# Mutating a minibinder against Asp3

The target is Asp3 from Streptococcus agalactiae.

Target sequence: MILGECLVVKKRIQKVLWTDSSNVYLYGSTIKYLEHNRVFFENLRFSTGKTIKKWLSKTNFQANRTLPELTLLKPNHTYELVSKLTTVPEGCVIIQINFYNRQKEKIGFSIIRDHSSDFIVPDDTYFYDISLIGAGCISVEFCYLELFEVIETQEEKDGIELNSYVESSLPSELELIRTLIAFSKDKK

Starting binder: QRLRLTARQLRIARRRARLVRRRYRDQQYLYYANGGGDEAEYRRIERNYRRDLEALVRFVRRLAQ

In silico complex, binder last:
Amino acid sequence: MILGECLVVKKRIQKVLWTDSSNVYLYGSTIKYLEHNRVFFENLRFSTGKTIKKWLSKTNFQANRTLPELTLLKPNHTYELVSKLTTVPEGCVIIQINFYNRQKEKIGFSIIRDHSSDFIVPDDTYFYDISLIGAGCISVEFCYLELFEVIETQEEKDGIELNSYVESSLPSELELIRTLIAFSKDKK
Amino acid sequence: QRLRLTARQLRIARRRARLVRRRYRDQQYLYYANGGGDEAEYRRIERNYRRDLEALVRFVRRLAQ
Repeated sequence: MILGECLVVKKRIQKVLWTDSSNVYLYGSTIKYLEHNRVFFENLRFSTGKTIKKWLSKTNFQANRTLPELTLLKPNHTYELVSKLTTVPEGCVIIQINFYNRQKEKIGFSIIRDHSSDFIVPDDTYFYDISLIGAGCISVEFCYLELFEVIETQEEKDGIELNSYVESSLPSELELIRTLIAFSKDKK
Repeated sequence: QRLRLTARQLRIARRRARLVRRRYRDQQYLYYANGGGDEAEYRRIERNYRRDLEALVRFVRRLAQ
């Protein structure tokens, strides 16, 4: 894309389909399975905050006789989730990725905005789910989700150290690590 | 021991820091949107953020090597 972002390579990991009624909110819902793996979900009395559909990266096969739908993701790596769906009213569904450790404690979540967002998988992540959550939603026509690994490289270094920040010019995002950074002298 | 980072390394670190901060903000937003008042959930959000910050520090140190 632009040169700064040309150092980002995206690798396709998985296309996620609705498939069937597993982990779908069924009570009072109308679900129509359409051509090309599209699915129409409608519930005129759907409560805000309830999960419409969930996909899992880990299941209890002995108890549920089901296989996980989601591939494993690498802890501390960056991914992008892209969504292809439409809603009534517009924008009434939240896509949330929940991360869990081996003790099944929720160690974080990320929200997918505007059909696409990047996220980092927390270091201690053992499994995750992706949840489609209603926020005033009447209906959803779902096509798919798509996962990409985002790889930011340092290749093509010319051996020229281009910049260090003077301390006063440090971007606000880097305040979190200010104490780690060697700053340029302000006499330069 | 302070790290000397190239401009590209700082850009990478900045991008990850932005994602760490966004996750914390999202967790806080939904906590208060749901009414708040759940001490266990509040502590979990703070603990998750601290863990993310520690991971960010480790990432930046590795990046500088």

Nothing here was measured in a laboratory: all structures and outcomes are a model's predictions.

## Round 1

What happens when the starting binder has glutamate in place of Asp26 and serine in place of Arg58?

Result: Predicted binding is reduced, so the starting design remains the current lead. Glu26 keeps aspartate's contact with target Ile111 and salt bridge to Arg113, but Ser58 gives up the bridge to target Asp123. Binder Arg23 also loses target Phe109 and Ser110. Neither mutation can be blamed alone.

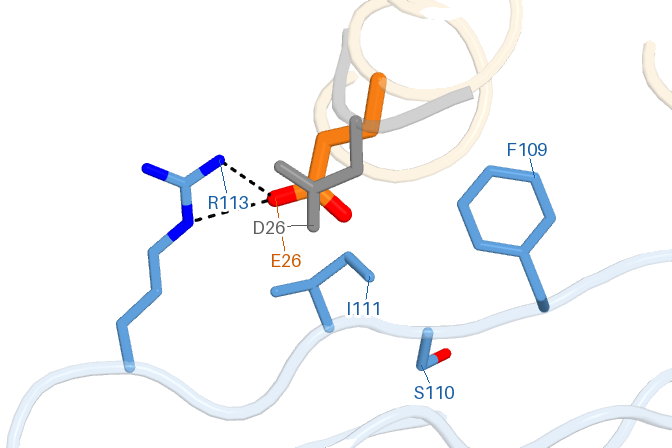
Glutamate in place of Asp26 near target Ile111 and Arg113, with the old side chain gray, the new one orange and target residues blue. Only one of the repeated predictions is pictured each time, with dashes for its possible hydrogen bonds; some don't hold up in repeat predictions, and the text doesn't count them.

## Round 2

How does the binder fare with histidine in place of Arg16 and glycine in place of Val57?

Result: Predicted binding is essentially unchanged, and the pair is not kept. His16 still meets target Ile120 and the Asn76 backbone, though the hydrogen bond to that asparagine's side chain goes. Gly57 hardly reaches target Leu180. New packing on target Phe119 and Asp123 may offset the losses.

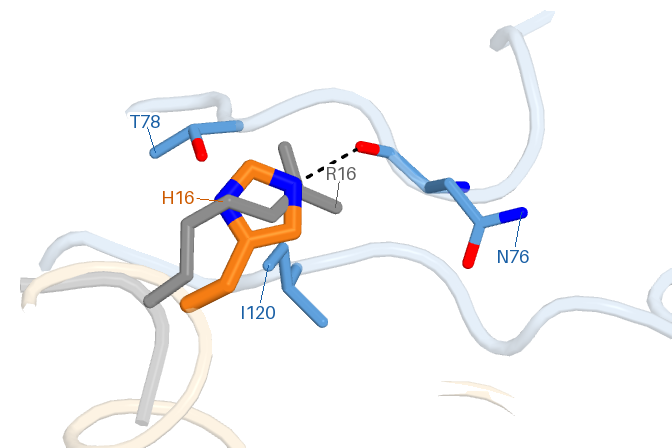
Histidine in place of Arg16, with target Asn76, Thr78 and Ile120.

## Round 3

What does tyrosine in place of Leu56 do in the second helix?

Result: It is predicted to be tolerated, and the current lead stands. Like leucine, the ring rests on target Leu176 and Ile177, suggesting that this hydrophobic patch accepts extra bulk without rewarding it.

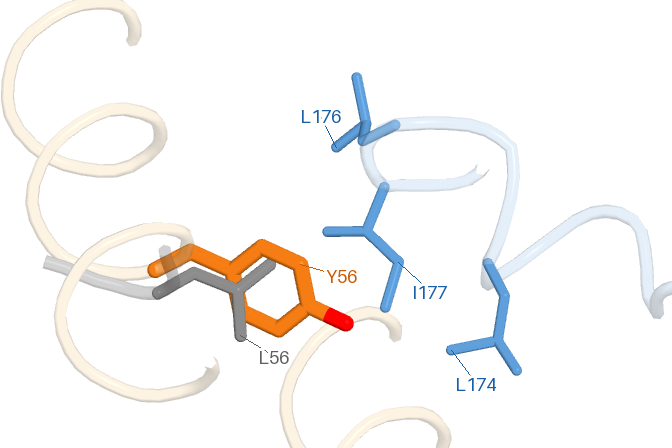
Tyrosine in place of Leu56, with target Leu176 and Ile177.

## Round 4

What about methionine in place of Leu19, in the first helix?

Result: The calculation shows little preference, so leucine stays. The longer side chain adds target Thr78 and Phe119 to its neighbors Asp118 and Ile120, while the salt bridge to target Asp118 passes from binder Arg15 to Arg22. Wider contact brings no evident benefit.

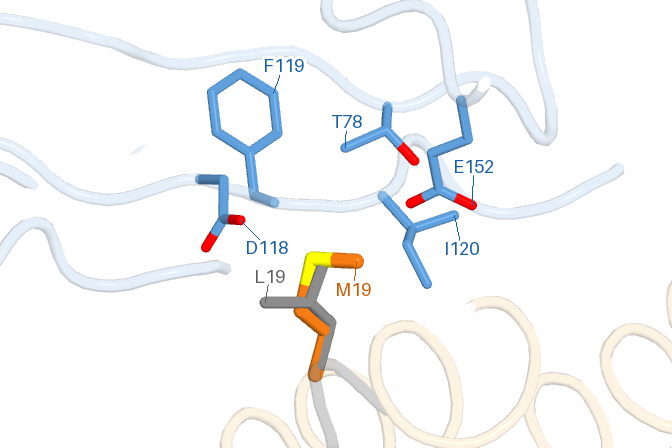
Methionine in place of Leu19, with target Thr78, Asp118, Phe119 and Ile120.

## Round 5

What follows from arginine in place of Gln27, in the same helix?

Result: The design is far less likely to bind, by the model, and is discarded. Glutamine lies against target Phe109, whereas the mutant binder cannot be reliably placed on the target. A longer, charged side chain may fit poorly by this aromatic residue.

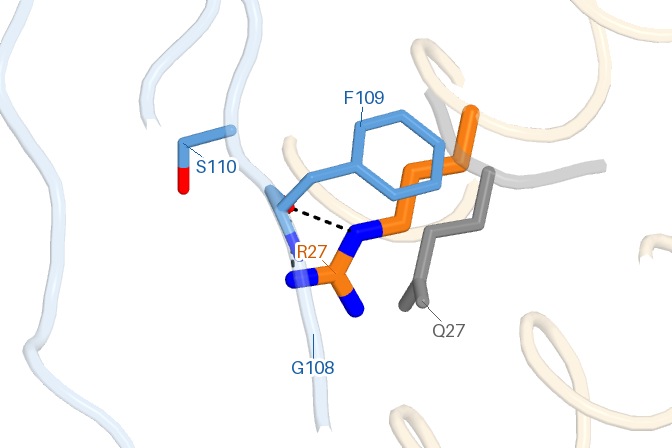
Arginine in place of Gln27, with target Gly108, Phe109 and Ser110.

## Round 6

What is the effect of glutamate in place of Arg18 and tyrosine in place of Phe59?

Result: Predicted binding is improved, and both mutations enter the current lead. The contacts do not explain why. Glu18 trades a salt bridge with target Glu173 for a normally unfavorable meeting of like charges, and position 59 only grazes target Asn76 with either ring. Elsewhere, binder Arg11 and Leu19 gain packing on target Glu5 and Phe119, respectively. The credit cannot be assigned to either mutation alone.

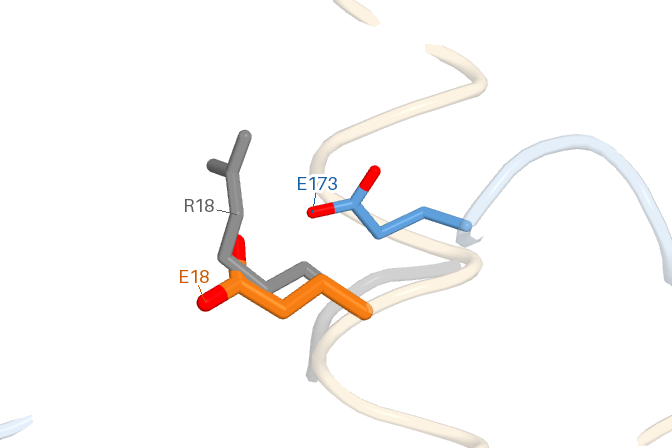
Glutamate in place of Arg18, with target Glu173.

## Round 7

How does leucine in place of Ala17 affect the design?

Result: Predicted binding stays about level, and alanine is retained. Leucine settles against target Glu173 and Leu174, where alanine makes little contact. However, the binder's N-terminal loop loses some contacts with target Leu180 through Ala182, possibly cancelling the gain.

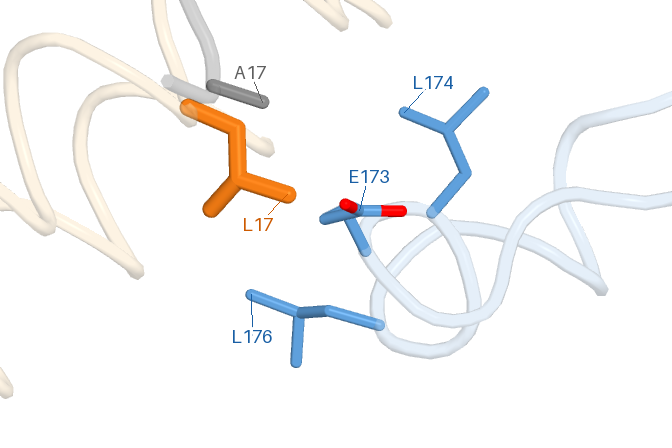
Leucine in place of Ala17, with target Glu173, Leu174 and Leu176.

## Round 8

What if the second helix carries alanine in place of Leu53 and arginine in place of Ala55?

Result: The pair is strongly disfavored by the calculation and is dropped. In the current lead, Leu53 covers target Leu176, and Ala55 brushes target Asn76 and Asp123. The mutant yields no dependable bound structure. Lost hydrophobic packing, crowding by arginine or both could be responsible.

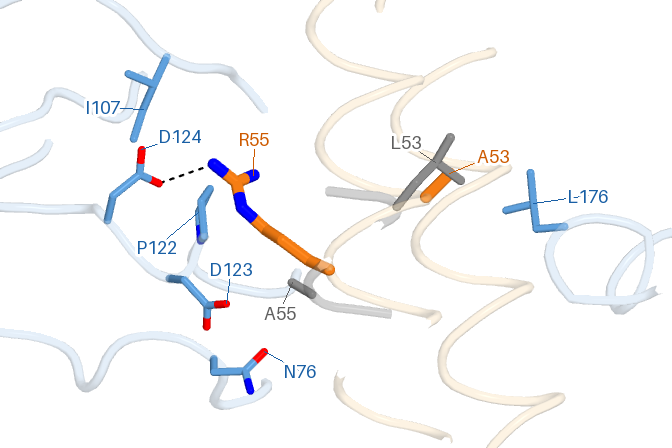
Alanine in place of Leu53 and arginine in place of Ala55, with target Asn76, Asp123 and Leu176.

## Round 9

What does glycine in place of Leu5 do in the N-terminal loop?

Result: The mutation is predicted to be tolerated but is not adopted. Leucine's backbone hydrogen bond with target Asn163 fades to a faint contact, which suggests that this bond is dispensable.

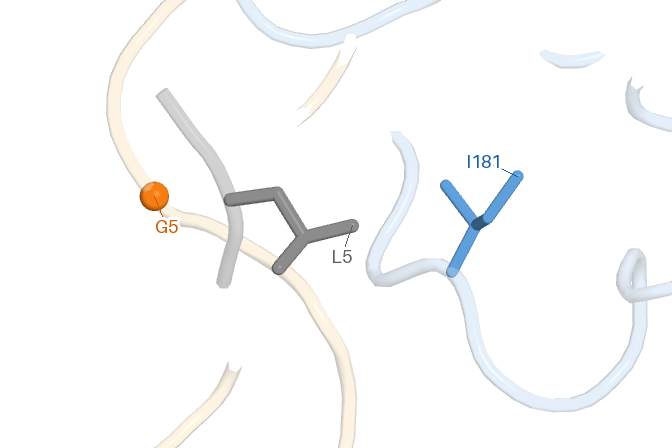
Glycine in place of Leu5, with target Ile181.

## Round 10

How does the design respond to alanine in place of Arg14?

Result: It is about as likely to bind, by the model, and arginine stays. Alanine still touches target Glu173 but forfeits the salt bridge to it and the packing on Pro171 and Leu174. Binder Glu18 no longer sits near the like charge of target Glu173, and the first helix gains contact with target Leu176, which may compensate.

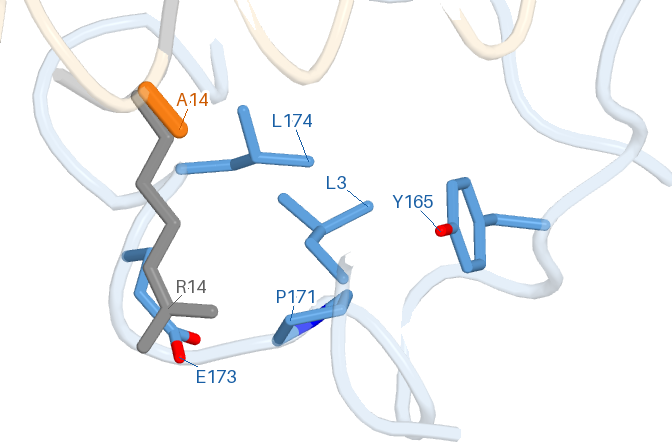
Alanine in place of Arg14, with target Pro171, Glu173 and Leu174.

## Round 11

What comes of tyrosine in place of the binder's Leu3?

Result: Predicted binding is effectively unchanged, so the current lead holds. Tyrosine adds packing on target Leu180 and preserves the backbone hydrogen bonds to Leu180 and Ala182. This loop position probably works mainly through its backbone.

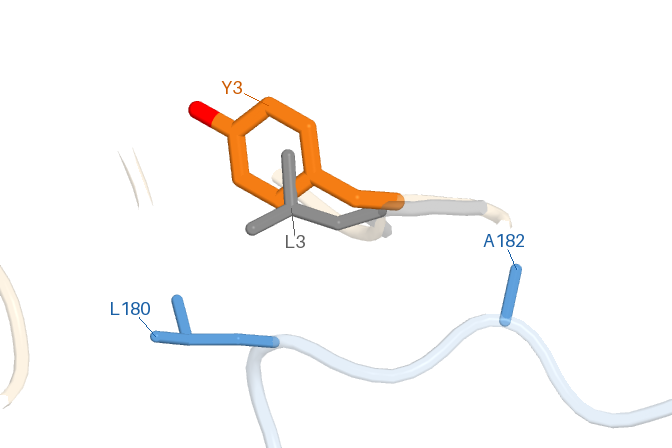
Tyrosine in place of binder Leu3, with target Leu180 and Ala182.

## Round 12

What happens with valine in place of Ala13 and arginine in place of Gln27?

Result: The combination is predicted to be severely damaging and is rejected. Before mutation, Ala13 skims target Leu174 and Ile177, and Gln27 meets target Phe109. Afterward, the model finds no convincing arrangement. Arg27 is the likelier cause given round 5, though valine's own effect is unknown.

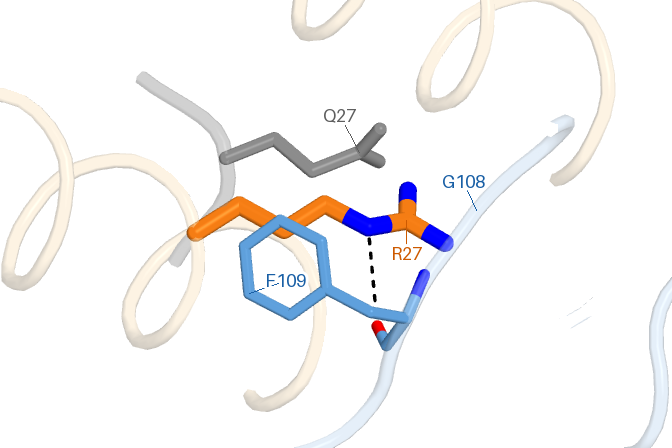
Arginine in place of Gln27, with target Gly108 and Phe109.

## Round 13

How does methionine in place of Leu56 compare?

Result: The calculation rates the two about equally, and leucine remains. Methionine holds target Leu176 but loses Ile177. Together with round 3, this suggests that several large, mostly nonpolar side chains can serve here.

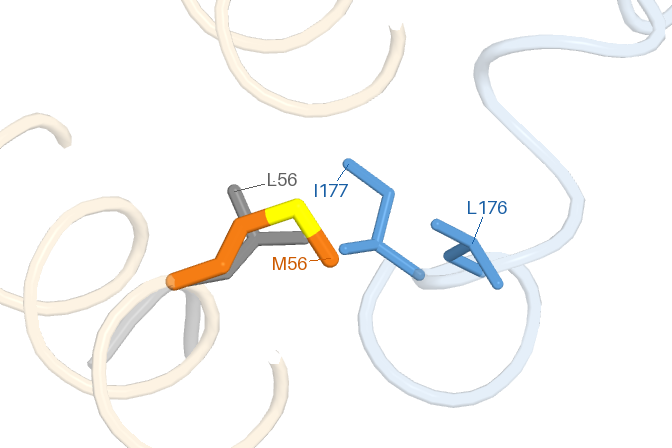
Methionine in place of Leu56, with target Leu176 and Ile177.

## Round 14

What about glutamine in place of Leu5?

Result: Predicted binding hardly moves, and the mutation is left behind. Glutamine keeps the backbone bond to target Asn163, and its amide hydrogen-bonds to the backbone of target Leu180 and Ala182. Binder Leu3 loses its own bond to that alanine, so the loop may simply be exchanging interactions.

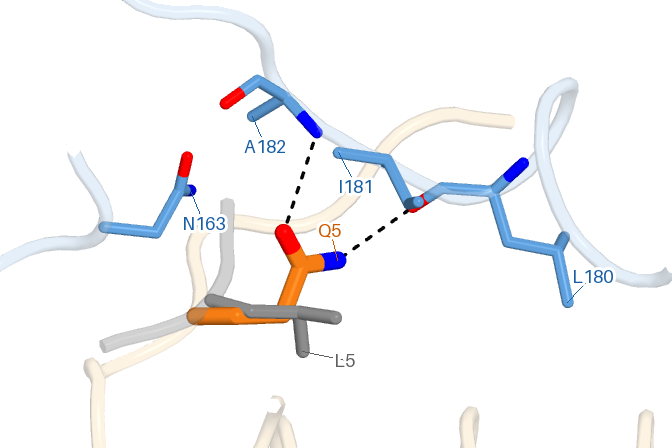
Glutamine in place of Leu5, with target Asn163, Leu180 and Ala182.

## Round 15

What follows from glutamine in place of Arg58?

Result: It is predicted to be tolerated, without replacing the current lead. The salt bridge to target Asp123 disappears, and glutamine finds no lasting partner. The bridge therefore seems optional, and its loss alone is a doubtful explanation for round 1.

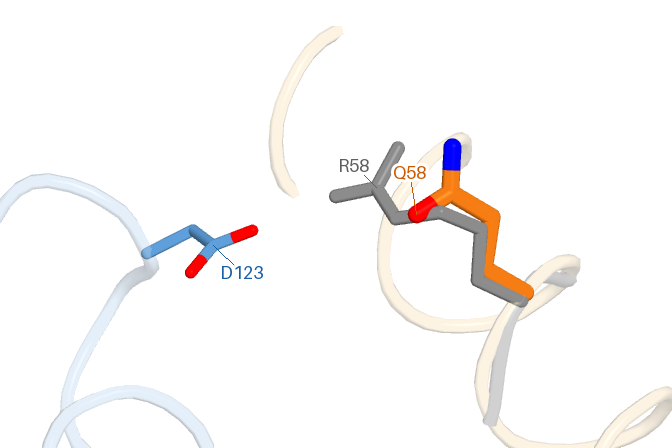
Glutamine in place of Arg58, with target Asp123.

## Round 16

What does tryptophan in place of Asn48 do in the second helix?

Result: The mutation is favored by the calculation and joins the current lead. Asparagine touches target Ile107 and hydrogen-bonds to its backbone. Tryptophan gives up that bond but spreads across target Lys106, Ile107, Gly108 and Phe109. Nearby, binder Arg23 regains its hydrogen bond to target Ser110, binder Gln27 bonds to the backbone of target Phe109, and binder Leu30 meets target Ile111. The broad ring plausibly buries more of this strand and helps seat the first helix along it.

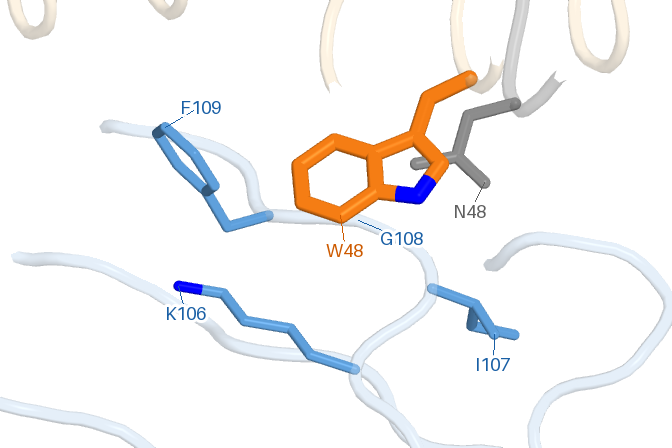
Tryptophan in place of Asn48, with target Lys106, Ile107, Gly108 and Phe109.

## Round 17

With Trp48 present, how does tyrosine in place of the binder's Leu3 fare?

Result: Predicted binding is again about the same, and leucine is kept. Either residue lies against target Leu180 and pairs with the backbone of Leu180 and Ala182, so the ring appears to offer nothing new.

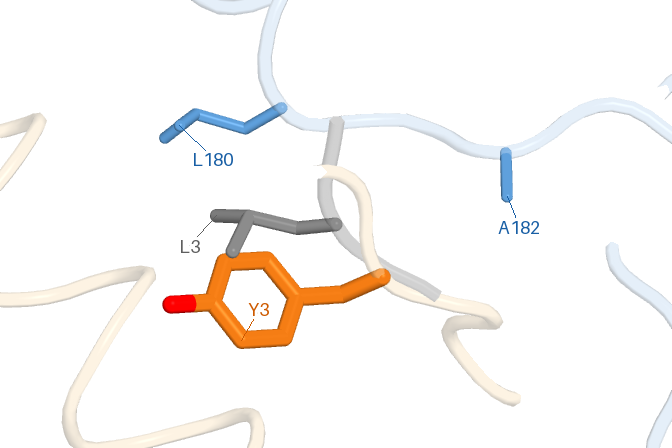
Tyrosine in place of binder Leu3, with target Leu180 and Ala182.

## Round 18

What is the effect of phenylalanine in place of Leu5?

Result: The mutation is predicted to be neutral and is not carried forward. Packing on target Ile181 replaces the backbone bond to target Asn163. Since glycine and glutamine also pass here, the position seems undemanding.

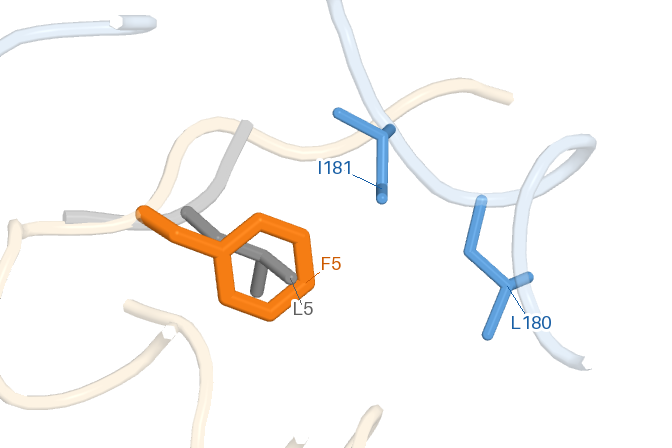
Phenylalanine in place of Leu5, with target Leu180 and Ile181.

## Which design comes out best?

The round 16 design does, with glutamate in place of Arg18, tryptophan in place of Asn48 and tyrosine in place of Phe59. Its predicted binding is greatly improved over the start, and its interface is modelled with confidence.

Final binder: QRLRLTARQLRIARRRAELVRRRYRDQQYLYYANGGGDEAEYRRIERWYRRDLEALVRYVRRLAQ

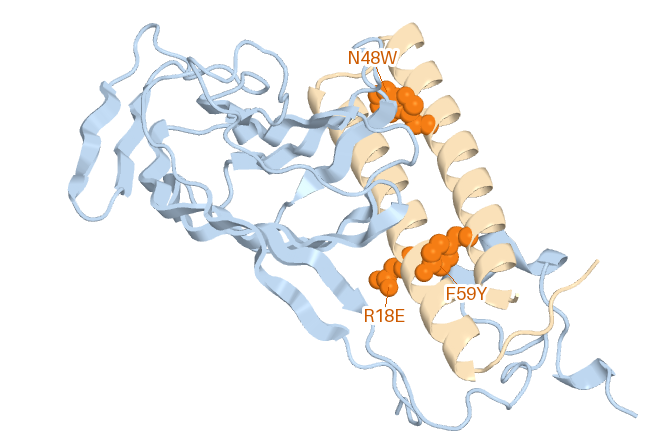
The final complex, with the target pale blue, the binder pale orange and the side chains that differ from the start as orange spheres.

## What does Asp3 want from a binder?

The predictions favor close coverage of the target from Lys106 to Ile111. A broad aromatic side chain at binder position 48 gives the only gain traced to a single mutation. Beside it, binder Arg23 and Gln27 supply hydrogen bonds, and Leu30 adds nonpolar packing.

On the target's helix, the modelled interface sets hydrophobic binder residues Leu53, Leu56, Val57 and Val60 against Leu176, Ile177 and Leu180, with some latitude at positions 56 and 57. The binder's loop pairs through its backbone with target Leu180 and Ala182, and accepts varied side chains at positions 3 and 5. Binder Glu18 and Tyr59 are favored together for unclear reasons, while the salt bridges from Arg14 and Arg58 each appear expendable.

The predictions argue most clearly against arginine at binder position 27. They also strongly disfavor Ala53 combined with Arg55 and, less severely, Glu26 combined with Ser58.